Designing a minibinder against TNF alpha-induced protein 8-like protein 2 B

The target is tumor necrosis factor, alpha-induced protein 8-like protein 2 B, a vertebrate protein. Its binding site is mostly helical and mixes hydrophobic side chains with many lysines and arginines.

Target sequence: METFSSKDMALKAQKKILSKMATKSMVQMIIDDTSSEILDELYRVSKEYTGNRSEAQKVVKDLIKVVVKIGVLFRHNRFNEEELKLAQNFQKKLRQGAMTAISFHEVDFTFDKTVMSDILTESRDMLLKLVNTHLTTKSHGRINHVFNHYADPELLTQLYNSSGPLKPHLNKICNGLNKLLENGTL

The binder has 69 residues, arranged as two helices joined by an acidic loop.

Starting sequence: SEKEEILEELKKSMKDLKKFMKKLYKLLYDDESDGGGPDDDLEIVKMFFNDLQQIYDELEELYNEYLSQ

A model of the two together, with the target as the first chain:
Amino acid sequence: METFSSKDMALKAQKKILSKMATKSMVQMIIDDTSSEILDELYRVSKEYTGNRSEAQKVVKDLIKVVVKIGVLFRHNRFNEEELKLAQNFQKKLRQGAMTAISFHEVDFTFDKTVMSDILTESRDMLLKLVNTHLTTKSHGRINHVFNHYADPELLTQLYNSSGPLKPHLNKICNGLNKLLENGTL
Amino acid sequence: SEKEEILEELKKSMKDLKKFMKKLYKLLYDDESDGGGPDDDLEIVKMFFNDLQQIYDELEELYNEYLSQ
Repeated sequence: METFSSKDMALKAQKKILSKMATKSMVQMIIDDTSSEILDELYRVSKEYTGNRSEAQKVVKDLIKVVVKIGVLFRHNRFNEEELKLAQNFQKKLRQGAMTAISFHEVDFTFDKTVMSDILTESRDMLLKLVNTHLTTKSHGRINHVFNHYADPELLTQLYNSSGPLKPHLNKICNGLNKLLENGTL
Repeated sequence: SEKEEILEELKKSMKDLKKFMKKLYKLLYDDESDGGGPDDDLEIVKMFFNDLQQIYDELEELYNEYLSQ
């Protein structure tokens, strides 16, 4: 125990780095490569669907602002016990939504726009309830904007159209969601 | 050497974090035409960047401590 080797020093430094960065929060999800790839594809879906770069950028920027704000609220322990339970239920809903989206993608003839839209709308409502008193009306508007955009049954129908221009983006989104589910991020 | 490898990993982490902070700053602040003021929780966004800056400063402190042995 008294003798340092280069390997022991390296391991000790790595543990100290991990300890300093060990706060895994919504912030980590934003800087993760898989999450960044999903965000890029969501932008491309929105851009193709709307035909408008500015509208697509606004939706994705709103999503990023929402994720950052939620991450800060968690990191700084702003949620009480009831709110933390609601947050756990919201996370479960997102996980179910990801699995449903993947299943609709992988199993022919199963896609249902109303089911997918309802999951996203319910997720929106849970998130609005969670952040209600912690974020302002402007931030509530950003949450509505993001979820209502992607819960649009017409967008979802075009996204899941196997012959449509959005299919490559759906493939990459589902691959990313699978990675997040496998590594425990979702 | 393993010391050099760890120092390079620390420096890479610091560089990546700084690049990430710059990218997010442009995304969160460059398009403030729809209001980046108090009614849009800008204080919370500032807390986010303060948290990231603190992590960067701690990595830098570790790097300097490890470098000096």

None of these binders has been made or tested, so every structure and outcome below is computed. Each mutant is built on the best design so far and compared with it.

1. After D31Q, predicted binding to the target is about unchanged. Neither aspartate nor glutamine holds a lasting target contact from this loop position, which may explain why the charge matters little here. The starting design stays.

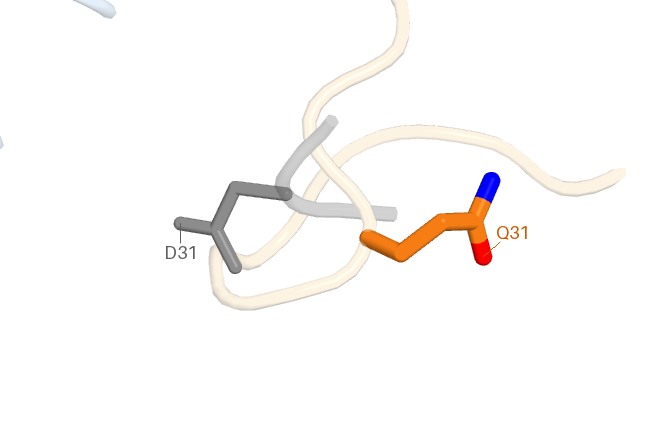
D31Q is shown with the old binder laid onto the new pose, the old side chain gray and the new one orange; target residues, blue in other close-ups, are too distant to be drawn. Throughout, dashed lines are the polar contacts of just the one model drawn; the description keeps to bonds found in a majority of the models.

2. According to the model, E9A/I55A likely enhances binding. In the first helix, E9 has no stable partner, whereas A9 grazes target A13, Q14 and I17. In the second, I55 only brushes target M21, whereas A55 rests against target T23. Smaller side chains may let the helices sit closer, but neither substitution can be credited alone. Both are carried forward.

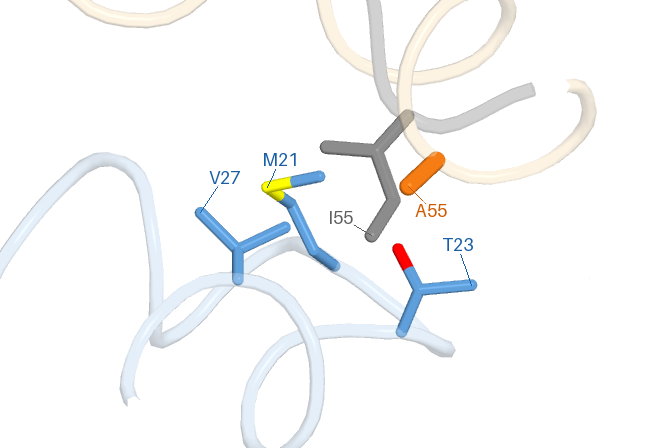
I55A is shown with target M21, T23 and V27.

3. L24M is predicted to benefit binding relative to the best design so far. Leucine at this first-helix position only skims target I64 and V68. Methionine settles against I64, and binder L17 gains contact with target I30. The longer, more flexible chain probably reaches this hydrophobic surface more easily. M24 is kept.

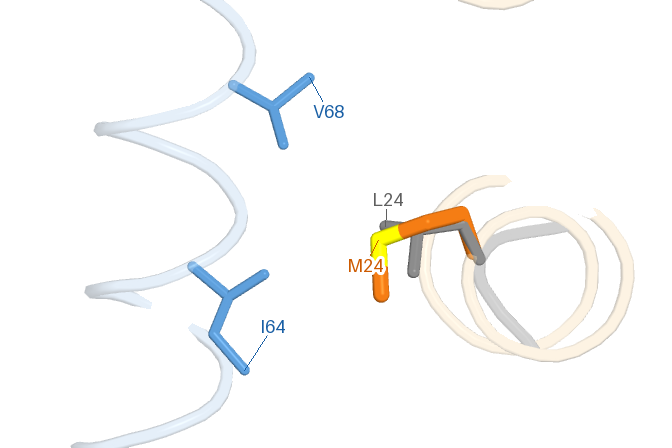
L24M is shown with target I64 and V68.

4. For modelled binding, Q54D is inconsequential. Glutamine in the second helix lies against target T23, which the shorter aspartate hardly reaches. Elsewhere, binder D39 gains salt bridges to target K69 and R142 while the binder loop loses backbone hydrogen bonds, so gains and losses may cancel. Q54 stays.

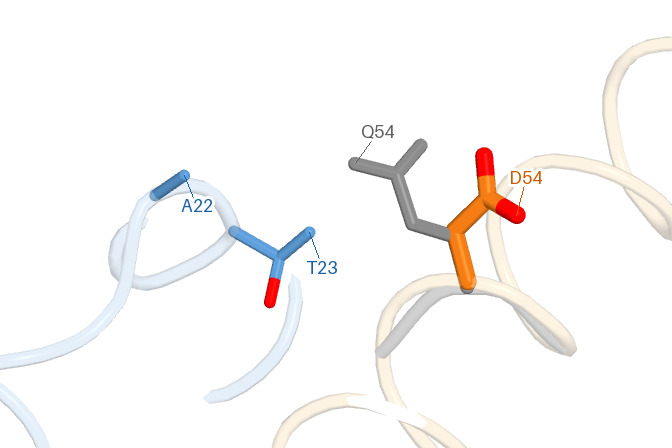
Q54D is shown with target A22 and T23.

5. The prediction for E5W/D41S is that binding goes down. In the first helix, tryptophan extends the contact of E5 with target M9 to target S6 and A10. In the loop, D41 nestles against target K69, L135 and T136, forming a salt bridge to K69 and hydrogen bonds to target T136 and S139. Serine offers only a hydrogen bond to K69. That loss is a plausible cause, though this pair alone cannot prove it. Neither substitution is kept.

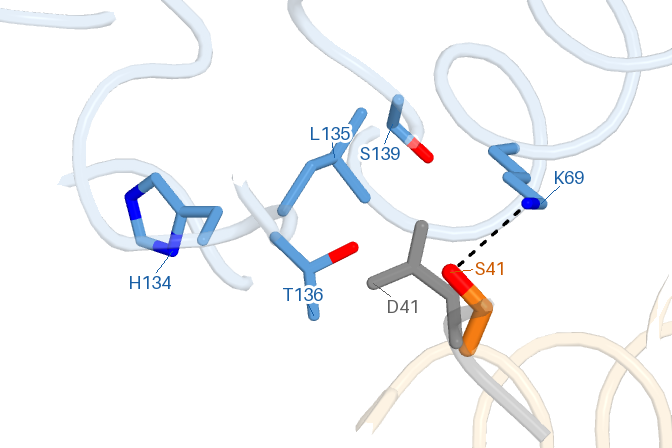
D41S is shown with target K69, H134, L135, T136 and S139.

6. After D41S alone, predicted binding is greatly reduced. Serine makes no lasting target contact, the binder shifts, and its E2, E5 and I6 lose contacts as well. D41 therefore appears to be an anchor, with a charge and hydrogen-bonding reach that a small hydroxyl cannot replace. D41 stays.

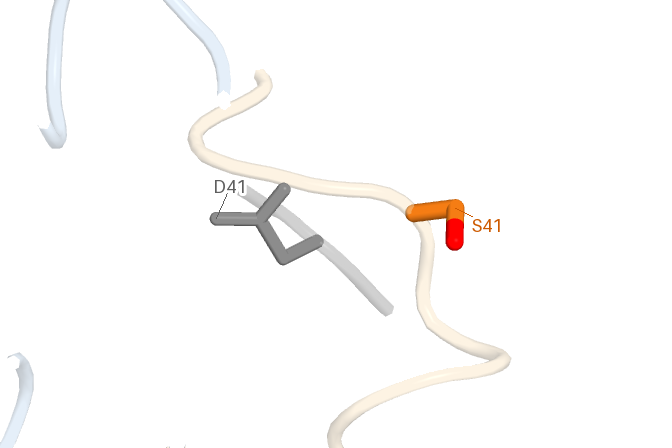
D41S is shown with the old binder laid onto the new pose and no target residue near enough to draw.

7. The model suggests that F20L/D40G diminishes binding. In the first helix, leucine keeps the contact of F20 with target I30 and adds target I31. In the loop, glycine gives up the salt bridges of D40 to target K69 and R142 and its contact with target K138, merely grazing target T136. The binder also shifts. Lost charge and a looser loop could be responsible, but the substitutions are not separated. Both are dropped.

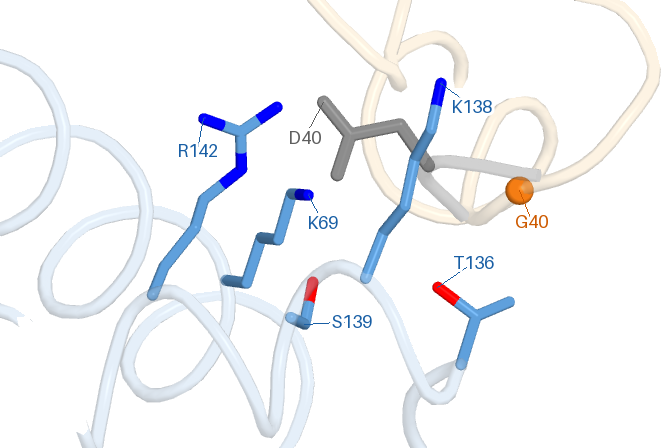
D40G is shown with target K69, T136, K138, S139 and R142.

8. L28F is expected to be beneficial for binding. From the first helix, leucine touches target K65, while phenylalanine covers both K65 and target V68. The larger ring probably fills more of the surface formed by the valine and the lysine's hydrocarbon stem. Binder D39 also gains salt bridges to target K69 and R142, although binder E2 and I6 lose contacts. F28 is carried forward.

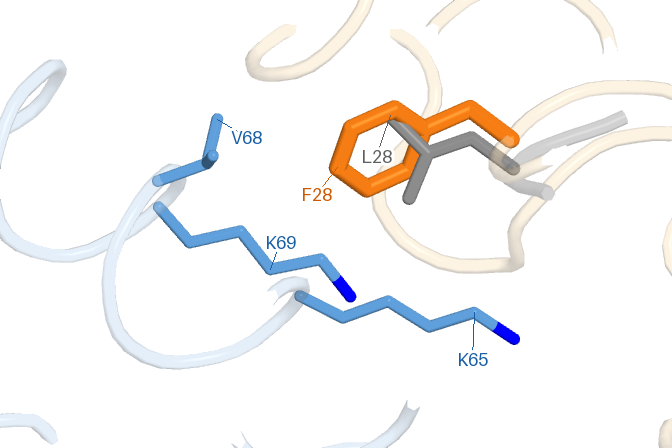
L28F is shown with target K65, V68 and K69.

9. For predicted binding, L10F/F28N is harmful. Both positions lie in the first helix. F10 makes only faint contact with target I17, where L10 sits snugly. The small, polar N28 loses target V68 and scarcely reaches target K65. Thinner hydrophobic contact at either position could explain the result, and neither substitution is kept.

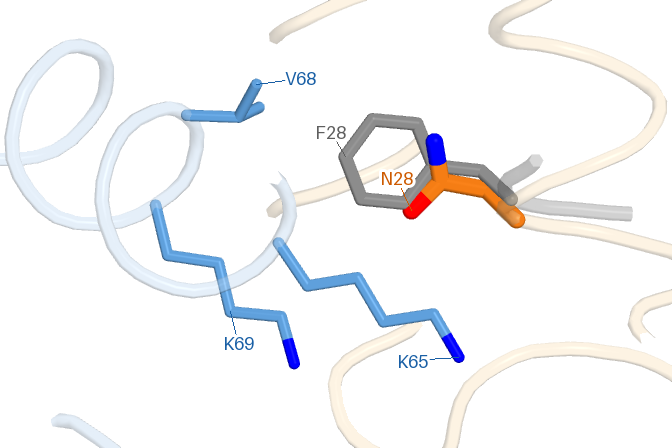
F28N is shown with target K65, V68 and K69.

10. The computed call for D39W is that binding is down. The loop aspartate pairs with target K69 and R142, whereas tryptophan finds no stable partner. Binder D40 takes over those salt bridges, apparently without making up the loss. A bulky, uncharged ring seems a poor match for this basic patch, and D39 stays.

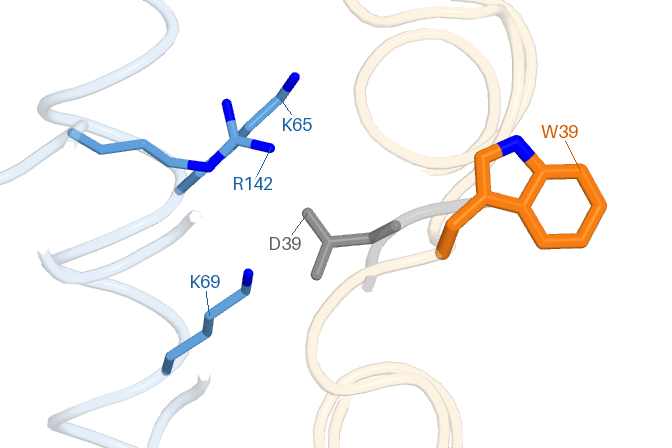
D39W is shown with target K65, K69 and R142.

11. After D40G/A55V, modelled binding is reduced. In the loop, D40 lies against target T136 and K138, while glycine just brushes T136. In the second helix, valine exchanges the light contacts of A55 with target M21, T23 and V27 for a firmer one with target I17. Both mutants containing D40G fare worse, which casts suspicion on glycine without isolating it. Neither substitution is kept.

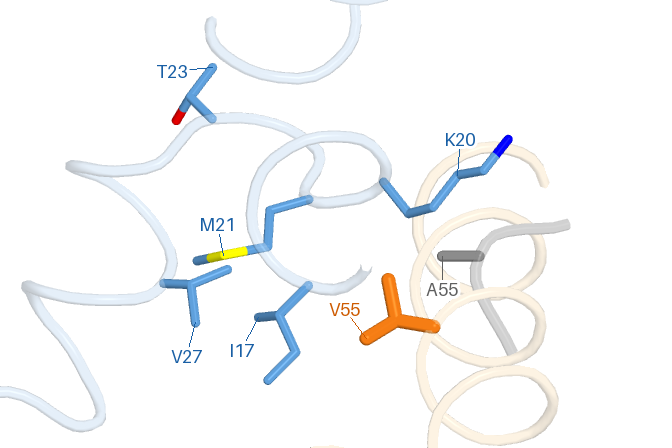
A55V is shown with target I17, K20, M21, T23 and V27.

12. According to the model, D39E likely diminishes binding. Glutamate preserves the loop's charge but loses the salt bridges to target K69 and R142, making a backbone hydrogen bond to target T136 instead. Charge alone seems insufficient: the extra methylene may put the carboxylate in the wrong place. D39 again stays.

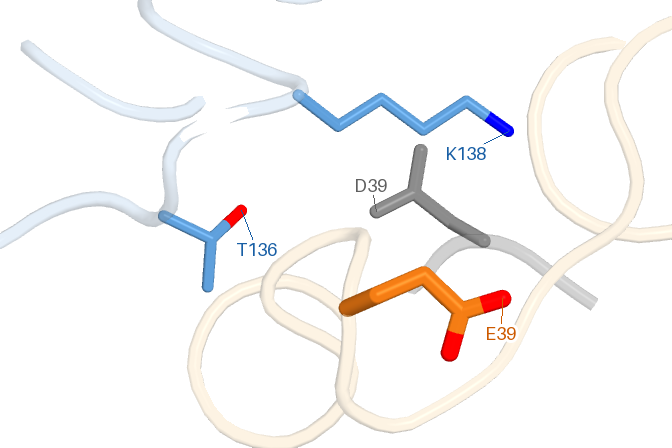
D39E is shown with target T136 and K138, with the old binder laid onto the new pose.

13. F28R is predicted to be strongly detrimental to binding. The ring's contacts with target K65 and V68 vanish, and arginine forms no lasting replacement. Binder D31 and D34 also lose salt bridges to target K61 and K65, respectively. A positive charge beside these lysines probably adds repulsion to the loss of hydrophobic contact. F28 stays.

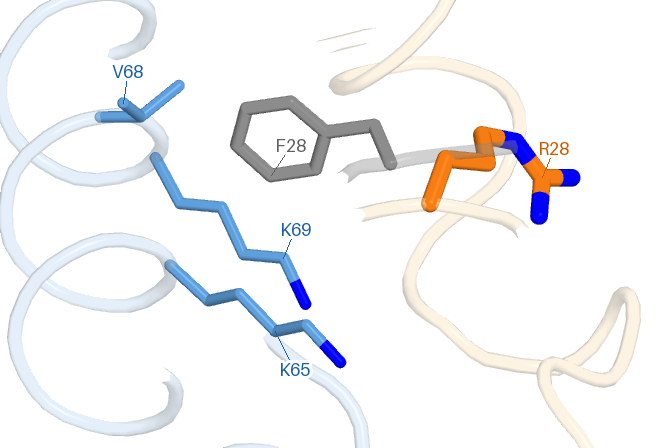
F28R is shown with target K65, V68 and K69.

14. For computed binding, E5I makes little difference. Near the start of the first helix, glutamate rests against target S6 and isoleucine against target M9. Binder I6, Q54 and A55 gain contacts, while binder F48 loses target M26. The added contacts bring no evident advantage, and E5 stays.

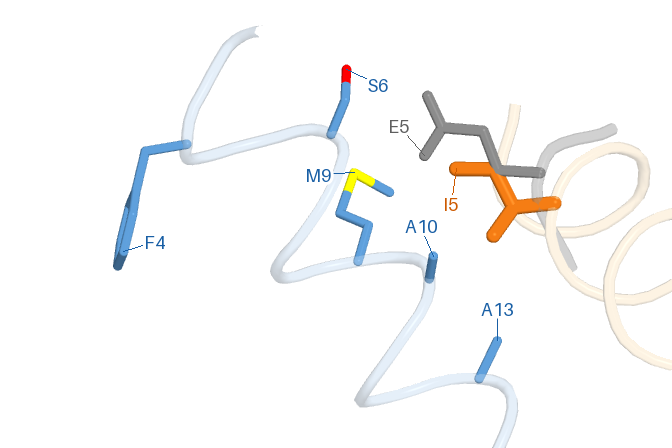
E5I is shown with target F4, S6, M9, A10 and A13.

15. The prediction for E5D/L10F is that binding stays flat. In the first helix, the shorter D5 loosens the contact with target S6, and F10 lies against target I17 as L10 does. Since L10F is tolerated here, F28N looks the likelier cause of the decline in mutant 9. Neither substitution is kept.

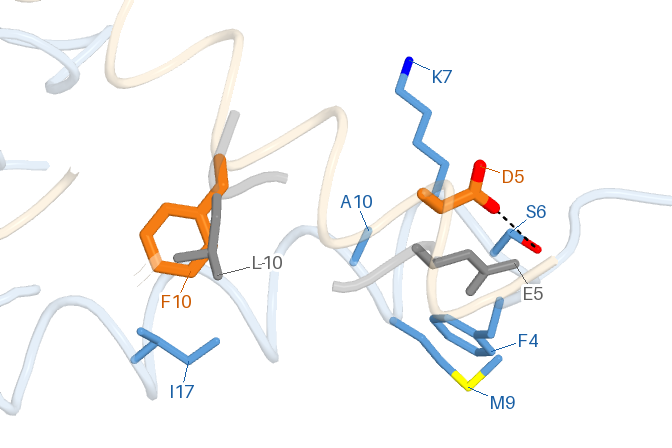
E5D/L10F is shown with target F4, S6, K7, M9, A10 and I17.

16. After E58F, predicted binding is about unchanged. Glutamate in the second helix hydrogen-bonds to the backbone of target A22, whereas phenylalanine leans on target M21. A polar contact seems to be traded for a hydrophobic one of similar worth. E58 stays.

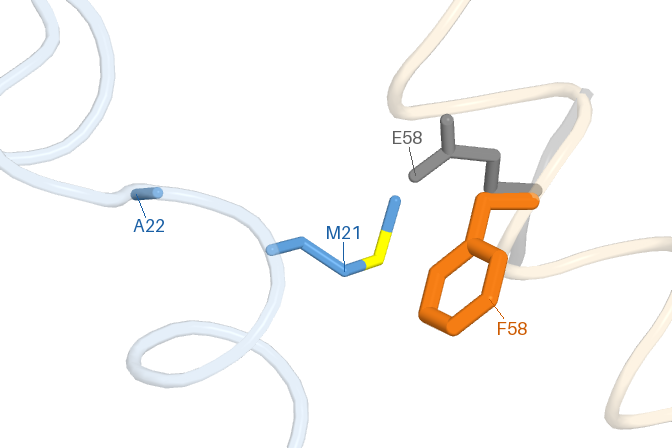
E58F is shown with target M21 and A22.

The best design overall is mutant 8, which carries E9A/L24M/L28F/I55A. Its predicted binding is far better than that of the start, and its interface is modelled with confidence.

Final sequence: SEKEEILEALKKSMKDLKKFMKKMYKLFYDDESDGGGPDDDLEIVKMFFNDLQQAYDELEELYNEYLSQ

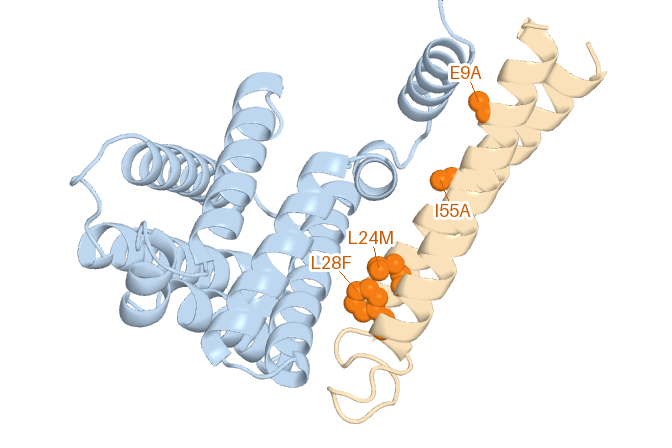
The whole final complex is shown with the target pale blue, the binder pale orange and the side chains of E9A/L24M/L28F/I55A as orange spheres.

The predictions favor an acidic binder loop facing the target's basic patch. Aspartate is preferred at binder position 41, against target K69, T136 and S139, and at position 39, against target K69 and R142. Binder D31 and D34 add salt bridges in the final model, and binder D40 is probably worth retaining.

Along the helices, the predictions favor hydrophobic side chains that reach the target: methionine at binder position 24 against target I64, and phenylalanine at 28 against target K65 and V68. Alanines at binder positions 9 and 55 are favored as a pair. Binder I44, M47 and F48 cover the surface around target V72, although no mutant probes them, while binder positions 5, 54 and 58 appear tolerant. The changes to avoid, by these predictions, are serine at 41, tryptophan or even glutamate at 39, and arginine at 28, along with, less certainly, asparagine at 28 and glycine at 40.